The starting design is an antibody Fv set against a bacterial nucleoside 2-deoxyribosyltransferase domain-containing protein.

Starting design: VH: EVQLVESGGGLVQPGGSLRLSCAASGFTFRRHFMSWVRQAPGKGLEWVSLISASLGVTYYADSVKGRFTISRDNSKNTLYLQMNSLRAEDTAVYYCARHMTIGGSNGLDVWGQGTLVTVSS VL: DIQMTQSPSSLSASVGDRVTITCQASQDIDDNLNWYQQKPGKAPKLLIYDADKLQTGVPSRFSGSGSGTDFTFTISSLQPEDIATYYCQQSLSFRLTFGQGTKVEIK

Target: MAHTVYLAGGMRTGWQDQVINAAPDLDYKDPRTHGLRKEKEYTEWDLNAIDESTIMFAFLEADNPSGAGLALEIGYAKAQGKYIIFVCEAQHPHYRYFGMSRMCANRVYDYLEDGVEFLRTFQTFPRDASDPDNYYGRSRD

Co-folded model of the target and the binder:
């Protein structure tokens, strides 16, 4: 069963390319590709892309001034039963405000490369993304 | 033991260039944001530049933007500062500093000994 | 950029005195404030992070408080080895800024 990964997060740094390049055998829904600028249109696209995915890879960058859209998408993905990998970057000055978002995730990481390493396990050892290995704590290091 | 060791300081004429290095050991370098902080003789601390961990996103003080370039090589555990078009006011001790990785905290918890840069005719 | 203003610029006190240094940010920085000690000829040392959290290995006579724009650093009983310059620094913005420093001397 092939997994489709929705890439949730900011569009300023191109972090999505690092993820795709490191785990190239997965299918991706990448919001950078739609080019939609009207709030209704990109919201509908993003939620539909989540609906069509089996995995959400969410990344909160430390210099992202807001995570409101990301927190909303994580909550939506949780409600839709998606497997959520959330990289909540340790240096974000408001890290503590994302506690609920972290508890919605199946896996939480402080660093992008650790989240990516876990995502790669879906390429060579395809997991059932409905697997109930959600821990409200998280793997670190 | 966690260490940061700066090198590459020295005497240079105005308009010249220097490249500072900071060798890191005793911790997982690739996971830390890193900064350069300088201190002119008899003056206070001035932040110079910062580089993020995985993505290498860079920030600069206005006083050095366009002249200085921060970079890192995670495979060599080394931070760099390329300083071009040096001016007398760039004369300072330059410190390499590590950002904490406790979630939400960004204090500079490890500092090197500093390397002196003197810009003088 | 976020401006950090320390008061006073210098002070002299006796051993055993309570010393208080204040720091004011030009905008709300929540608790993203750090305090450093720098002894003459040495690199700075982190003492307090996130306004009120004591760094490992730092003596308990040092403390910090505040949030928003107004912050306080306290040495409960000044010791001879506390002769240093103290700096506050905000880390809400990744364009970091330091206060101008407060020089502490023994009378």
């Amino acid at each position: 069963m092939a997994h489709t990964v929705y890439l949730a997060g900011g569009m300023r740094t191109g972090w999505q390319d690092q993820v795709i390049n490191a785990a190239p055998d997965l299918d991706y829904k990448d919001p950078r590709t739609h080019g939609l600028r009207k709030e209704k249109e990109y919201t509908e696209w993003d939620l539909n892309a989540i609906d069509e995915s089996t995995i959400m890879f969410a990344f909160l960058e430390a210099d992202n001034p807001s995570g409101a859209g990301l927190a909303l998408e994580i909550g939506y993905a949780k409600a839709q039963g998606k497997y959520i990998i959330f990289v909540c970057e340790a240096q974000h000055p408001h890290y503590r405000y994302f506690g609920m978002s972290r508890m919605c995730a199946n896996r939480v990481y402080d660093y992008l490369e650790d989240g990516v390493e876990f995502l790669r396990t879906f390429q060579t050892f395809p997991r059932d993304a409905s697997d109930p290995d959600n821990y409200y704590g998280r793997s670190r290091d | 033991e966690v260490q940061l060791v700066e090198s590459g300081g020295g005497l240079v004429q105005p308009g010249g260039s220097l490249r500072l290095s900071c060798a890191a050991s005793g911790f997982t370098f690739r996971r830390h944001f890193m900064s350069w902080v300088r201190q002119a003789p008899g003056k206070g601390l001035e932040w110079v530049s910062l580089i993020s961990a995985s993505l290498g996103v860079t920030y600069y003080a206005d006083s050095v933007k366009g002249r200085f370039t921060i970079s890192r090589d995670n495979s060599k555990n080394t931070l760099y500062l390329q300083m071009n078009s040096l001016r007398a006011e760039d004369t300072a001790v330059y410190y390499c500093a590590r950002h904490m990785t406790i979630g939400g905290s960004n204090g500079l918890d490890v500092w090197g000994q500093g390397t002196l840069v003197t810009v003088s005719s | 950029d976020i401006q950090m203003t320390q008061s006073p610029s210098s002070l002299s006190a006796s051993v055993g005195d309570r010393v208080t240094i204040t720091c004011q940010a030009s905008q709300d920085i929540d608790d993203n404030l750090n305090w450093y000690q720098q002894k003459p000829g040495k690199a700075p040392k982190l003492l307090i992070y996130d306004a009120d959290k004591l760094q490992t290995g730092v003596p308990s006579r040092f403390s910090g408080s505040g949030s928003g724009t107004d912050f306080t650093f306290t040495i409960s009983s000044l010791q001879p080895e506390d002769i240093a310059t103290y700096y506050c620094q905000q880390s809400l913005s990744f364009r970091l800024t330091f206060g101008q420093g407060t020089k502490v001397e023994i009378k």

Residues are numbered sequentially along each chain. Heavy-chain Arg30 and Arg31 pair with the target's acidic Glu113 and Asp114, while CDR-H2 reaches target Trp15 and Asp63. CDR-H3 hydrogen-bonds to target Ala90 and Gln91, and the light chain covers the adjoining stretch from Pro93 to Tyr97. All structures and outcomes here are computed predictions, untested by experiment.

Each variant is built on and compared with the reference, the best design so far.

## Light-chain 31

What does light-chain p.Asp31Leu do, given the aspartate's salt bridge to target Arg96?

It is predicted to be harmless but no improvement, so the reference stays. Leucine rests against Arg96, suggesting that this charge pair is dispensable.

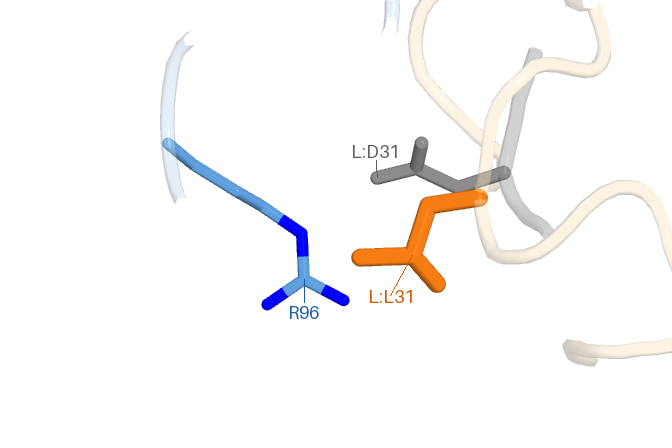
Light-chain p.Asp31Leu beside target Arg96, with the old side chain gray, the new one orange and the target blue. These views use one predicted model apiece and draw its polar contacts as dashes; the text counts only contacts that most of the models share.

## Three loops at once

Heavy-chain Leu55 touches target Trp15, heavy-chain Gly104 bonds backbone to backbone with target Ala90, and light-chain Asp30 engages target Arg96 and Tyr97. How does heavy-chain p.Leu55Val/p.Gly104Ile with light-chain p.Asp30Gly fare?

The combination is predicted to be very harmful. No reliable pose emerges, so contacts cannot explain why.

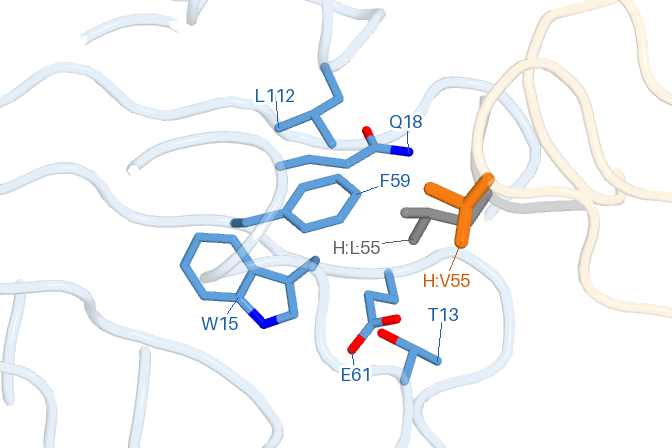
Heavy-chain p.Leu55Val, overlaid on the reference pose, near target Trp15 and Leu112.

## Light-chain 31 and 94

What follows from light-chain p.Asp31Gln/p.Phe94Leu, where the aspartate pairs with target Arg96 and the phenylalanine covers target Ala62, Asp63 and Gln91?

This is predicted to be harmful. Glutamine only grazes Arg96, leucine misses Gln91, and heavy-chain Thr101 leaves target Tyr111. Since the aspartate was dispensable earlier, the lost ring is the likelier cause.

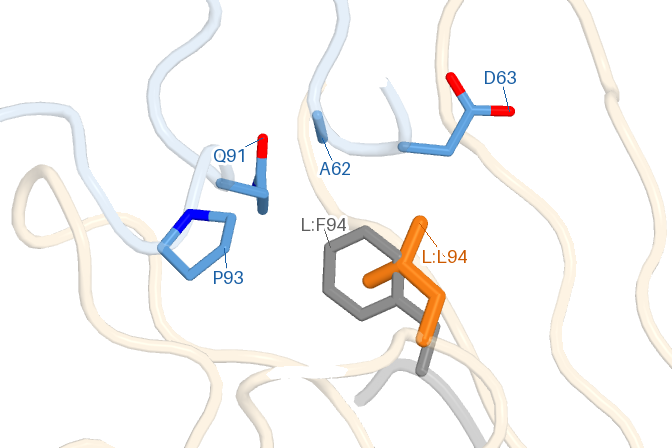
Light-chain p.Phe94Leu with target Ala62, Asp63 and Gln91.

## Heavy-chain 52 and 53

Neither heavy-chain Ser52 nor Ala53 touches the target steadily. Does p.Ser52Arg/p.Ala53Pro matter?

It is predicted to be helpful and becomes the reference. Arginine forms salt bridges with target Asp63 and Glu89, and heavy-chain Val57 meets target Thr13, although some packing elsewhere goes. Charge matching probably contributes. Proline makes no steady contact but might stiffen the loop, and the two effects cannot be separated.

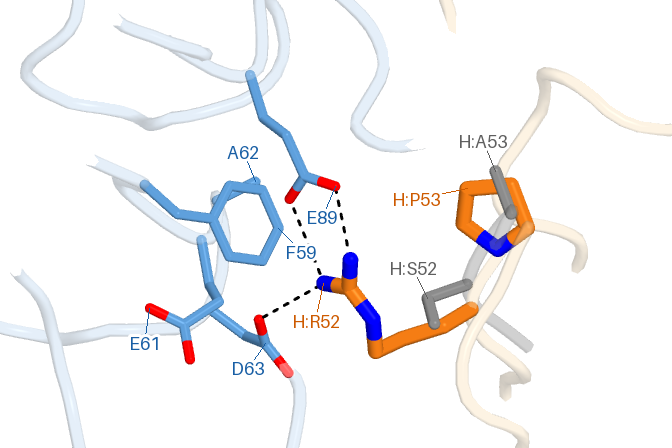
Heavy-chain p.Ser52Arg/p.Ala53Pro near target Glu61, Asp63 and Glu89.

## Heavy-chain 103

Heavy-chain Gly103 only brushes target Ala90, Tyr95 and Arg140. What happens with p.Gly103Arg?

Predicted to be very helpful, it is carried forward. Arginine lies against target Ala90 and Tyr95 and forms a salt bridge with Asp110. Its long stem apparently fills unused space while delivering a positive charge to an acid.

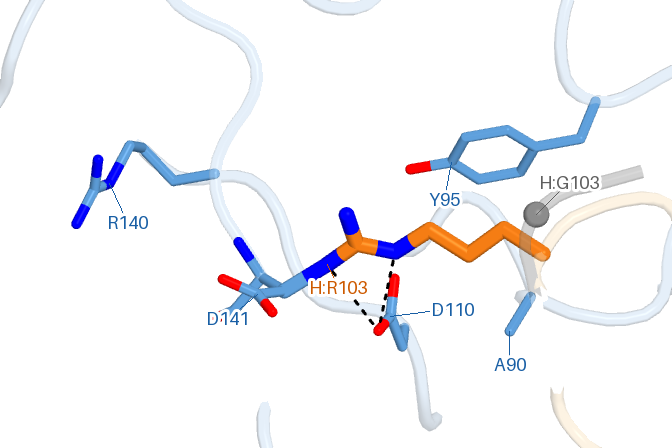
Heavy-chain p.Gly103Arg with target Ala90, Tyr95 and Asp110.

## A ring and two acids

Heavy-chain Leu55 now sits among target Trp15, Gln18, Phe59 and Leu112. Heavy-chain Asn106 bonds to the target's Gln91 backbone, and light-chain Asp31 pairs with target Arg96. What of heavy-chain p.Leu55Phe/p.Asn106Asp with light-chain p.Asp31Glu?

Together they are predicted to be very harmful. Phenylalanine loses Trp15 and Phe59, and the new aspartate loses the Gln91 bond. Glutamate keeps its bridge to Arg96, but light-chain Asp30 does not. Any of these losses could contribute.

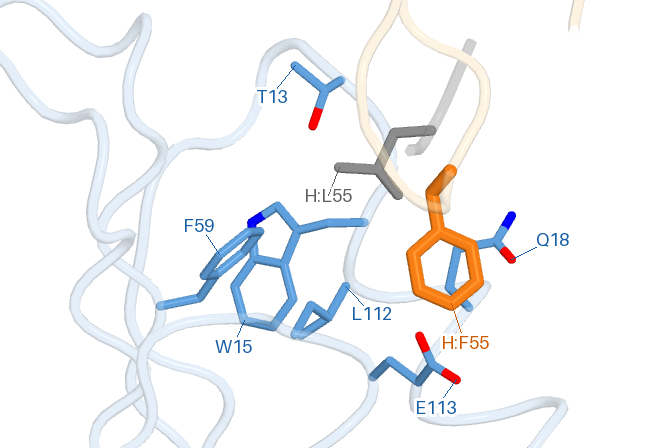
Heavy-chain p.Leu55Phe among target Trp15, Gln18, Phe59 and Leu112.

## Two valines and a histidine

Heavy-chain Arg31 lies on target Tyr111 and pairs with Asp114, heavy-chain Leu55 occupies the target's Trp15 patch, and light-chain Leu92 covers target Pro93 and His94. How does heavy-chain p.Arg31Val/p.Leu55Val with light-chain p.Leu92His compare?

It is predicted to be very harmful. The Asp114 bridge disappears, heavy-chain Val55 reaches only Trp15, and histidine makes scant contact. Thinner packing and the lost charge pair probably add up.

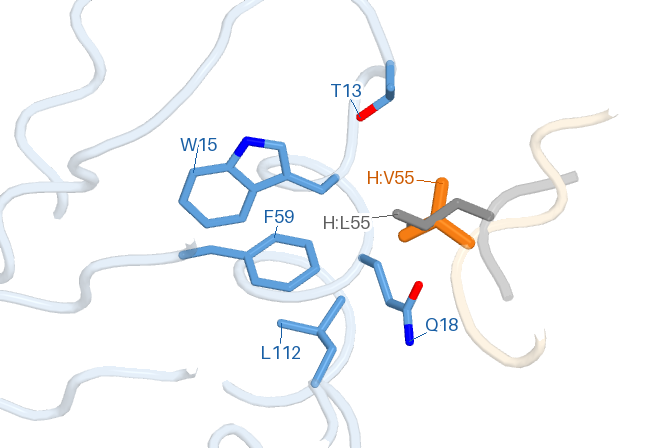
Heavy-chain p.Leu55Val with target Trp15, Phe59 and Leu112.

## Heavy-chain 52 and 103

What if heavy-chain p.Arg52Ser/p.Arg103Gly restores the original residues, removing the arginines that pair with target Asp63, Glu89 and Asp110?

The reversal is predicted to be very harmful, and the antibody cannot be placed with confidence. This fits an anchoring role for the arginines and suggests that heavy-chain Pro53 alone is insufficient.

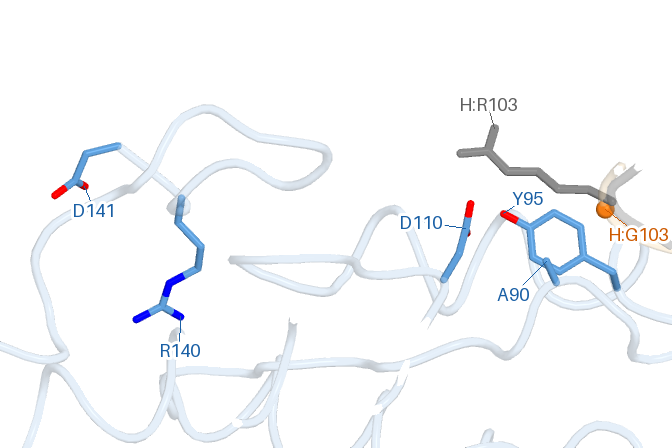
Heavy-chain p.Arg103Gly near target Ala90, Tyr95 and Asp110.

## Heavy-chain 55, 59 and 102

In the heavy chain, Leu55 touches the target's Trp15 patch, Tyr59 hydrogen-bonds to target Asp63, and Ile102 skims target Ala90 and Gln91. What does p.Leu55Ile/p.Tyr59Arg/p.Ile102Val bring?

This variant is predicted to be harmful. Isoleucine loses target Gln18, arginine forms a salt bridge with Asp63, and valine remains peripheral. An added charge pair seemingly does not make up for the altered fit.

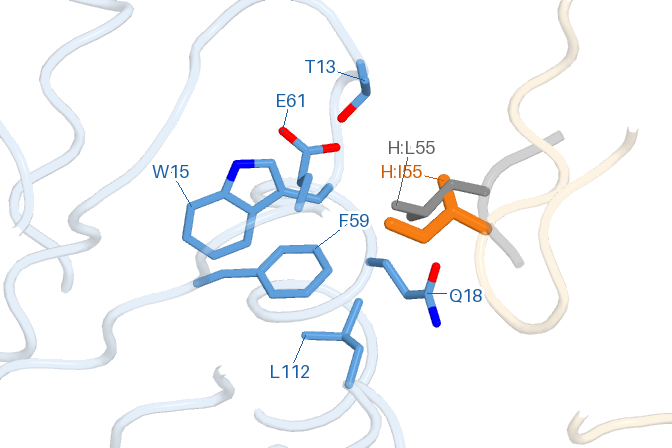
Heavy-chain p.Leu55Ile with target Trp15, Gln18, Phe59 and Leu112.

## Two serines and a leucine

Heavy-chain Ser54 grazes target Glu113, heavy-chain Ser105 makes a backbone hydrogen bond to target Gln91, and light-chain Leu92 covers target Pro93 and His94. Where does heavy-chain p.Ser54Tyr/p.Ser105Gly with light-chain p.Leu92Val lead?

The set is predicted to be helpful and becomes the reference. Tyrosine hydrogen-bonds to target Gln18 and nestles against it and Leu112, Glu113 and Val116. Glycine loses the Gln91 bond and valine keeps only Pro93. The ring is a plausible source of the gain, though it is not isolated here.

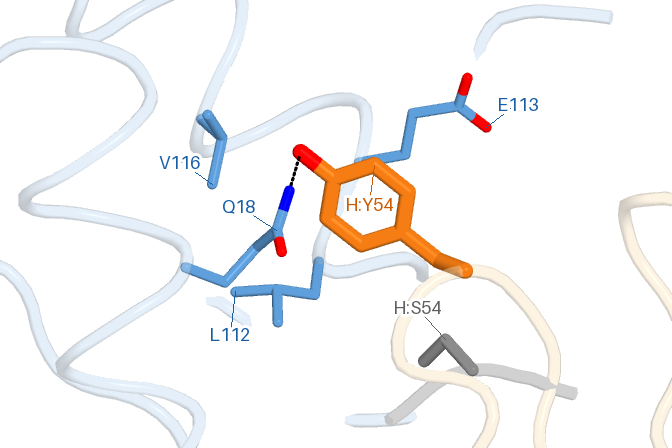
Heavy-chain p.Ser54Tyr with target Gln18, Leu112, Glu113 and Val116.

## Across the heavy-chain loops

How does heavy-chain p.Arg31Ser/p.Leu55Ala/p.Gly104Tyr fare, replacing the respective partners of target Asp114, the Trp15 patch and the Ala90 backbone?

It is predicted to be very harmful. Without a trustworthy pose, the contacts offer no explanation.

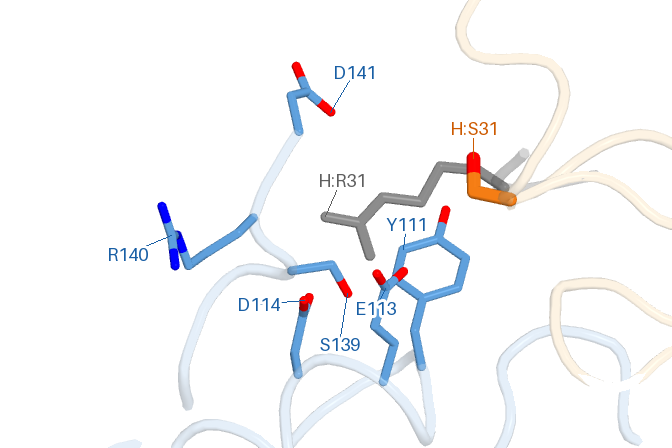
Heavy-chain p.Arg31Ser, overlaid on the reference pose, near target Tyr111 and Asp114.

## Heavy-chain 31 and 104

What about heavy-chain p.Arg31Lys/p.Gly104Met, where arginine engages target Tyr111 and Asp114 and glycine bonds to the target's Ala90 backbone?

The pair is predicted to be very harmful. Lysine preserves both of arginine's contacts, whereas methionine has no steady hold on the target. Suspicion falls on replacing glycine, whose small size and flexibility may let the loop lie close.

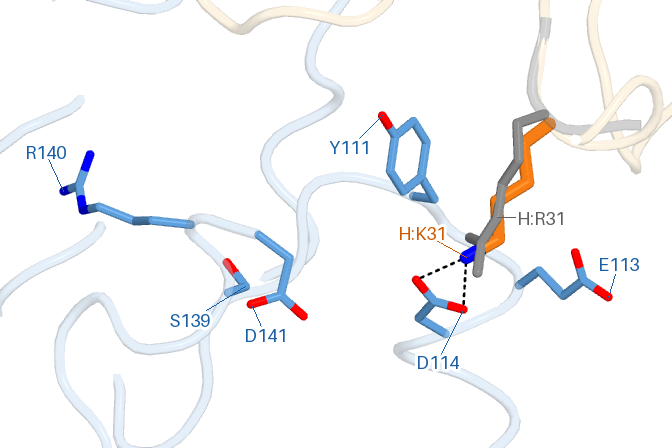
Heavy-chain p.Arg31Lys with target Tyr111 and Asp114.

## Light-chain 32

Light-chain Asn32 rests on target Pro93 and hydrogen-bonds to its backbone. Does p.Asn32Ser change anything?

It is predicted to be harmless, leaving the reference in place. Serine hardly reaches Pro93, so these contacts seem to contribute little.

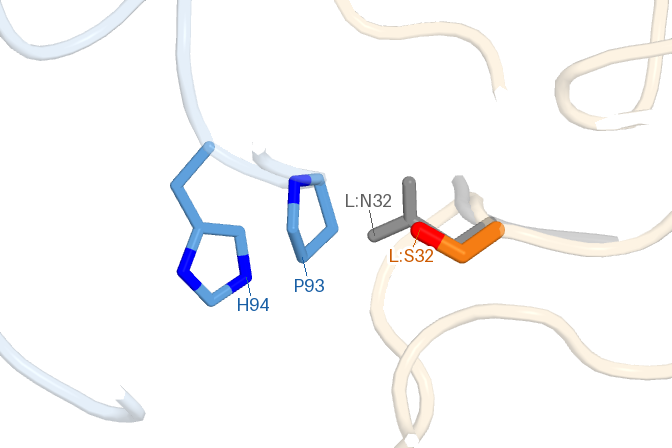
Light-chain p.Asn32Ser beside target Pro93 and His94.

## Heavy-chain 55 and 104

What comes of heavy-chain p.Leu55Trp/p.Gly104Asp, when leucine touches target Thr13, Trp15, Gln18 and Leu112, and glycine bonds to target Ala90?

The result is predicted to be very harmful. Yet tryptophan adds target Phe59 and a bond to the Thr13 backbone, while aspartate keeps the Ala90 bond and pairs with target Arg96. Heavy-chain Tyr54, however, loses target Gln18, and light-chain Asp30 loses its bond to target His94. The larger residues may be displacing useful neighbours.

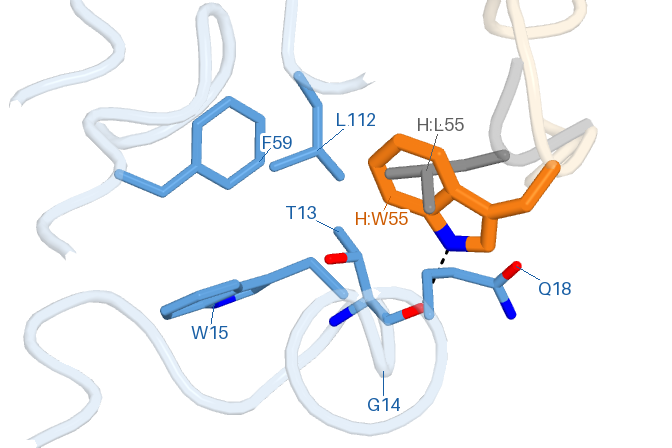
Heavy-chain p.Leu55Trp among target Thr13, Trp15, Gln18 and Phe59.

## Heavy-chain 54

Heavy-chain Tyr54 hydrogen-bonds to target Gln18 and lies along Leu112, Glu113 and Val116. How does p.Tyr54Trp compare?

This substitution is predicted to be harmful. Tryptophan keeps the packing but not the hydrogen bond, and heavy-chain Arg52 leaves target Thr13. The site appears to reward tyrosine's polar contact as well as its ring.

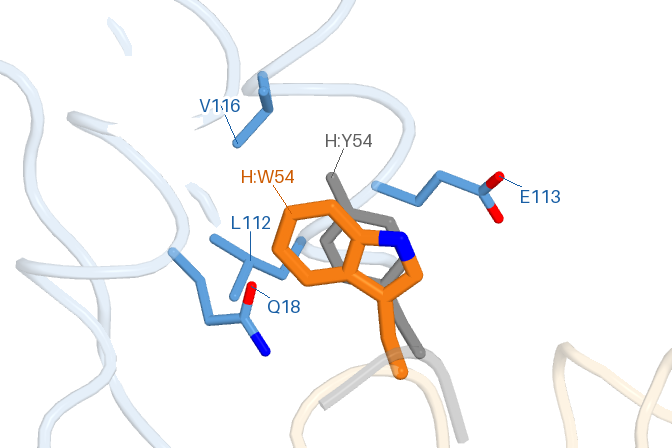
Heavy-chain p.Tyr54Trp with target Gln18, Leu112, Glu113 and Val116.

## Heavy-chain 54, 103 and 106

In the heavy chain, Tyr54 bonds to target Gln18, Arg103 engages target Tyr95, Asp110 and Tyr136, and Asn106 touches target Gln91. What does p.Tyr54Leu/p.Arg103Ser/p.Asn106Leu do?

It is predicted to be very harmful. Heavy-chain Leu106 still meets Gln91, but Leu54 makes no steady contact and Ser103 gives up the Asp110 bridge. CDR-H3 backbone bonds to target Ala90 and Gln91 also vanish. Two anchors have probably gone at once.

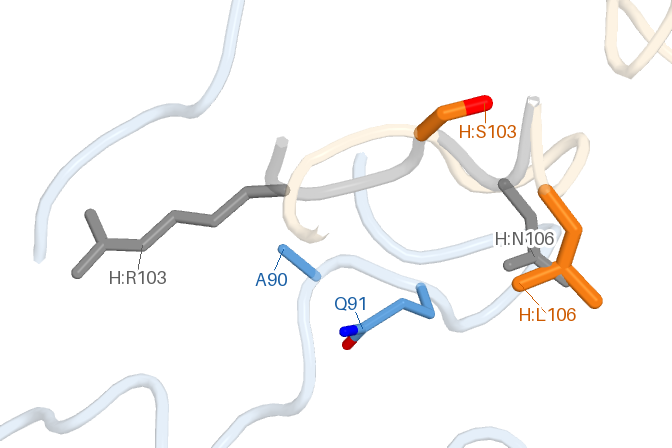
Heavy-chain p.Arg103Ser/p.Asn106Leu near target Ala90 and Gln91, with the reference overlaid on the new pose.

## Opposite charges

Heavy-chain Arg31 engages target Tyr111 and Asp114, while light-chain Asp30 engages target His94, Arg96 and Tyr97. What follows from heavy-chain p.Arg31Thr with light-chain p.Asp30Gln?

The change is predicted to be harmful. Threonine touches target Arg140 instead, and glutamine retains only His94. Losing both salt bridges is the likely cost, though their shares are unknown.

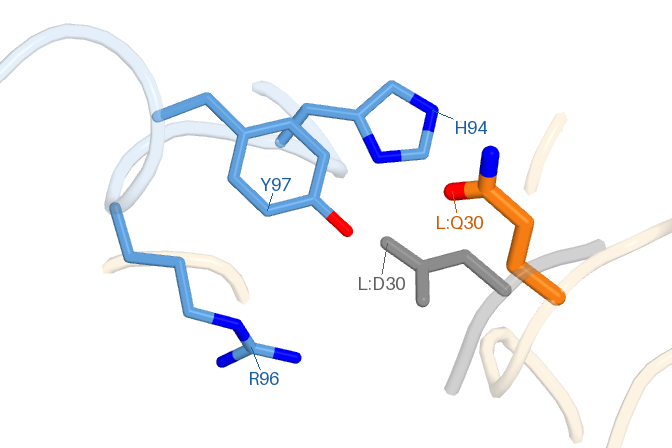
Light-chain p.Asp30Gln with target His94, Arg96 and Tyr97.

## What the target wants

The best design carries heavy-chain p.Ser52Arg/p.Ala53Pro/p.Ser54Tyr/p.Gly103Arg/p.Ser105Gly and light-chain p.Leu92Val. It is predicted to be far better than the start, with a confidently modelled interface.

Final design: VH: EVQLVESGGGLVQPGGSLRLSCAASGFTFRRHFMSWVRQAPGKGLEWVSLIRPYLGVTYYADSVKGRFTISRDNSKNTLYLQMNSLRAEDTAVYYCARHMTIRGGNGLDVWGQGTLVTVSS VL: DIQMTQSPSSLSASVGDRVTITCQASQDIDDNLNWYQQKPGKAPKLLIYDADKLQTGVPSRFSGSGSGTDFTFTISSLQPEDIATYYCQQSVSFRLTFGQGTKVEIK

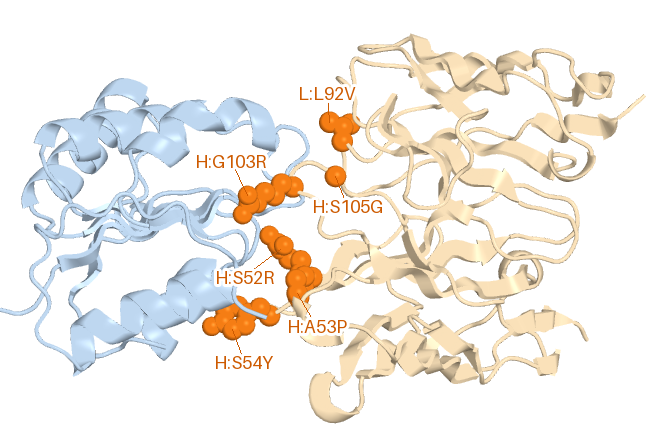
The final complex, with the target pale blue, the binder pale orange and side chains that differ from the start as orange spheres.

The predictions favor heavy-chain arginines facing the target's acids. The clearest case is Arg103, which pairs with target Asp110 while lying on Tyr95. Arg52 opposite target Glu89 and Arg31 opposite target Asp114 are supported only by combined substitutions.

Against the target's helices, they favor heavy-chain Tyr54, which both packs and hydrogen-bonds, beside a leucine at heavy-chain 55. Along target Ala90 and Gln91, they favor close backbone contact, with glycine at heavy-chain 104. Every variant replacing that leucine or glycine fares worse, although each carries other substitutions too.

In the light chain, the predictions lean toward acidic Asp30 near target Arg96 and aromatic Phe94 near target Ala62 and Asp63, while positions 31 and 32 each tolerate a substitution. They argue against stripping the charged anchors, and against adding bulk that gains contacts at a neighbour's expense.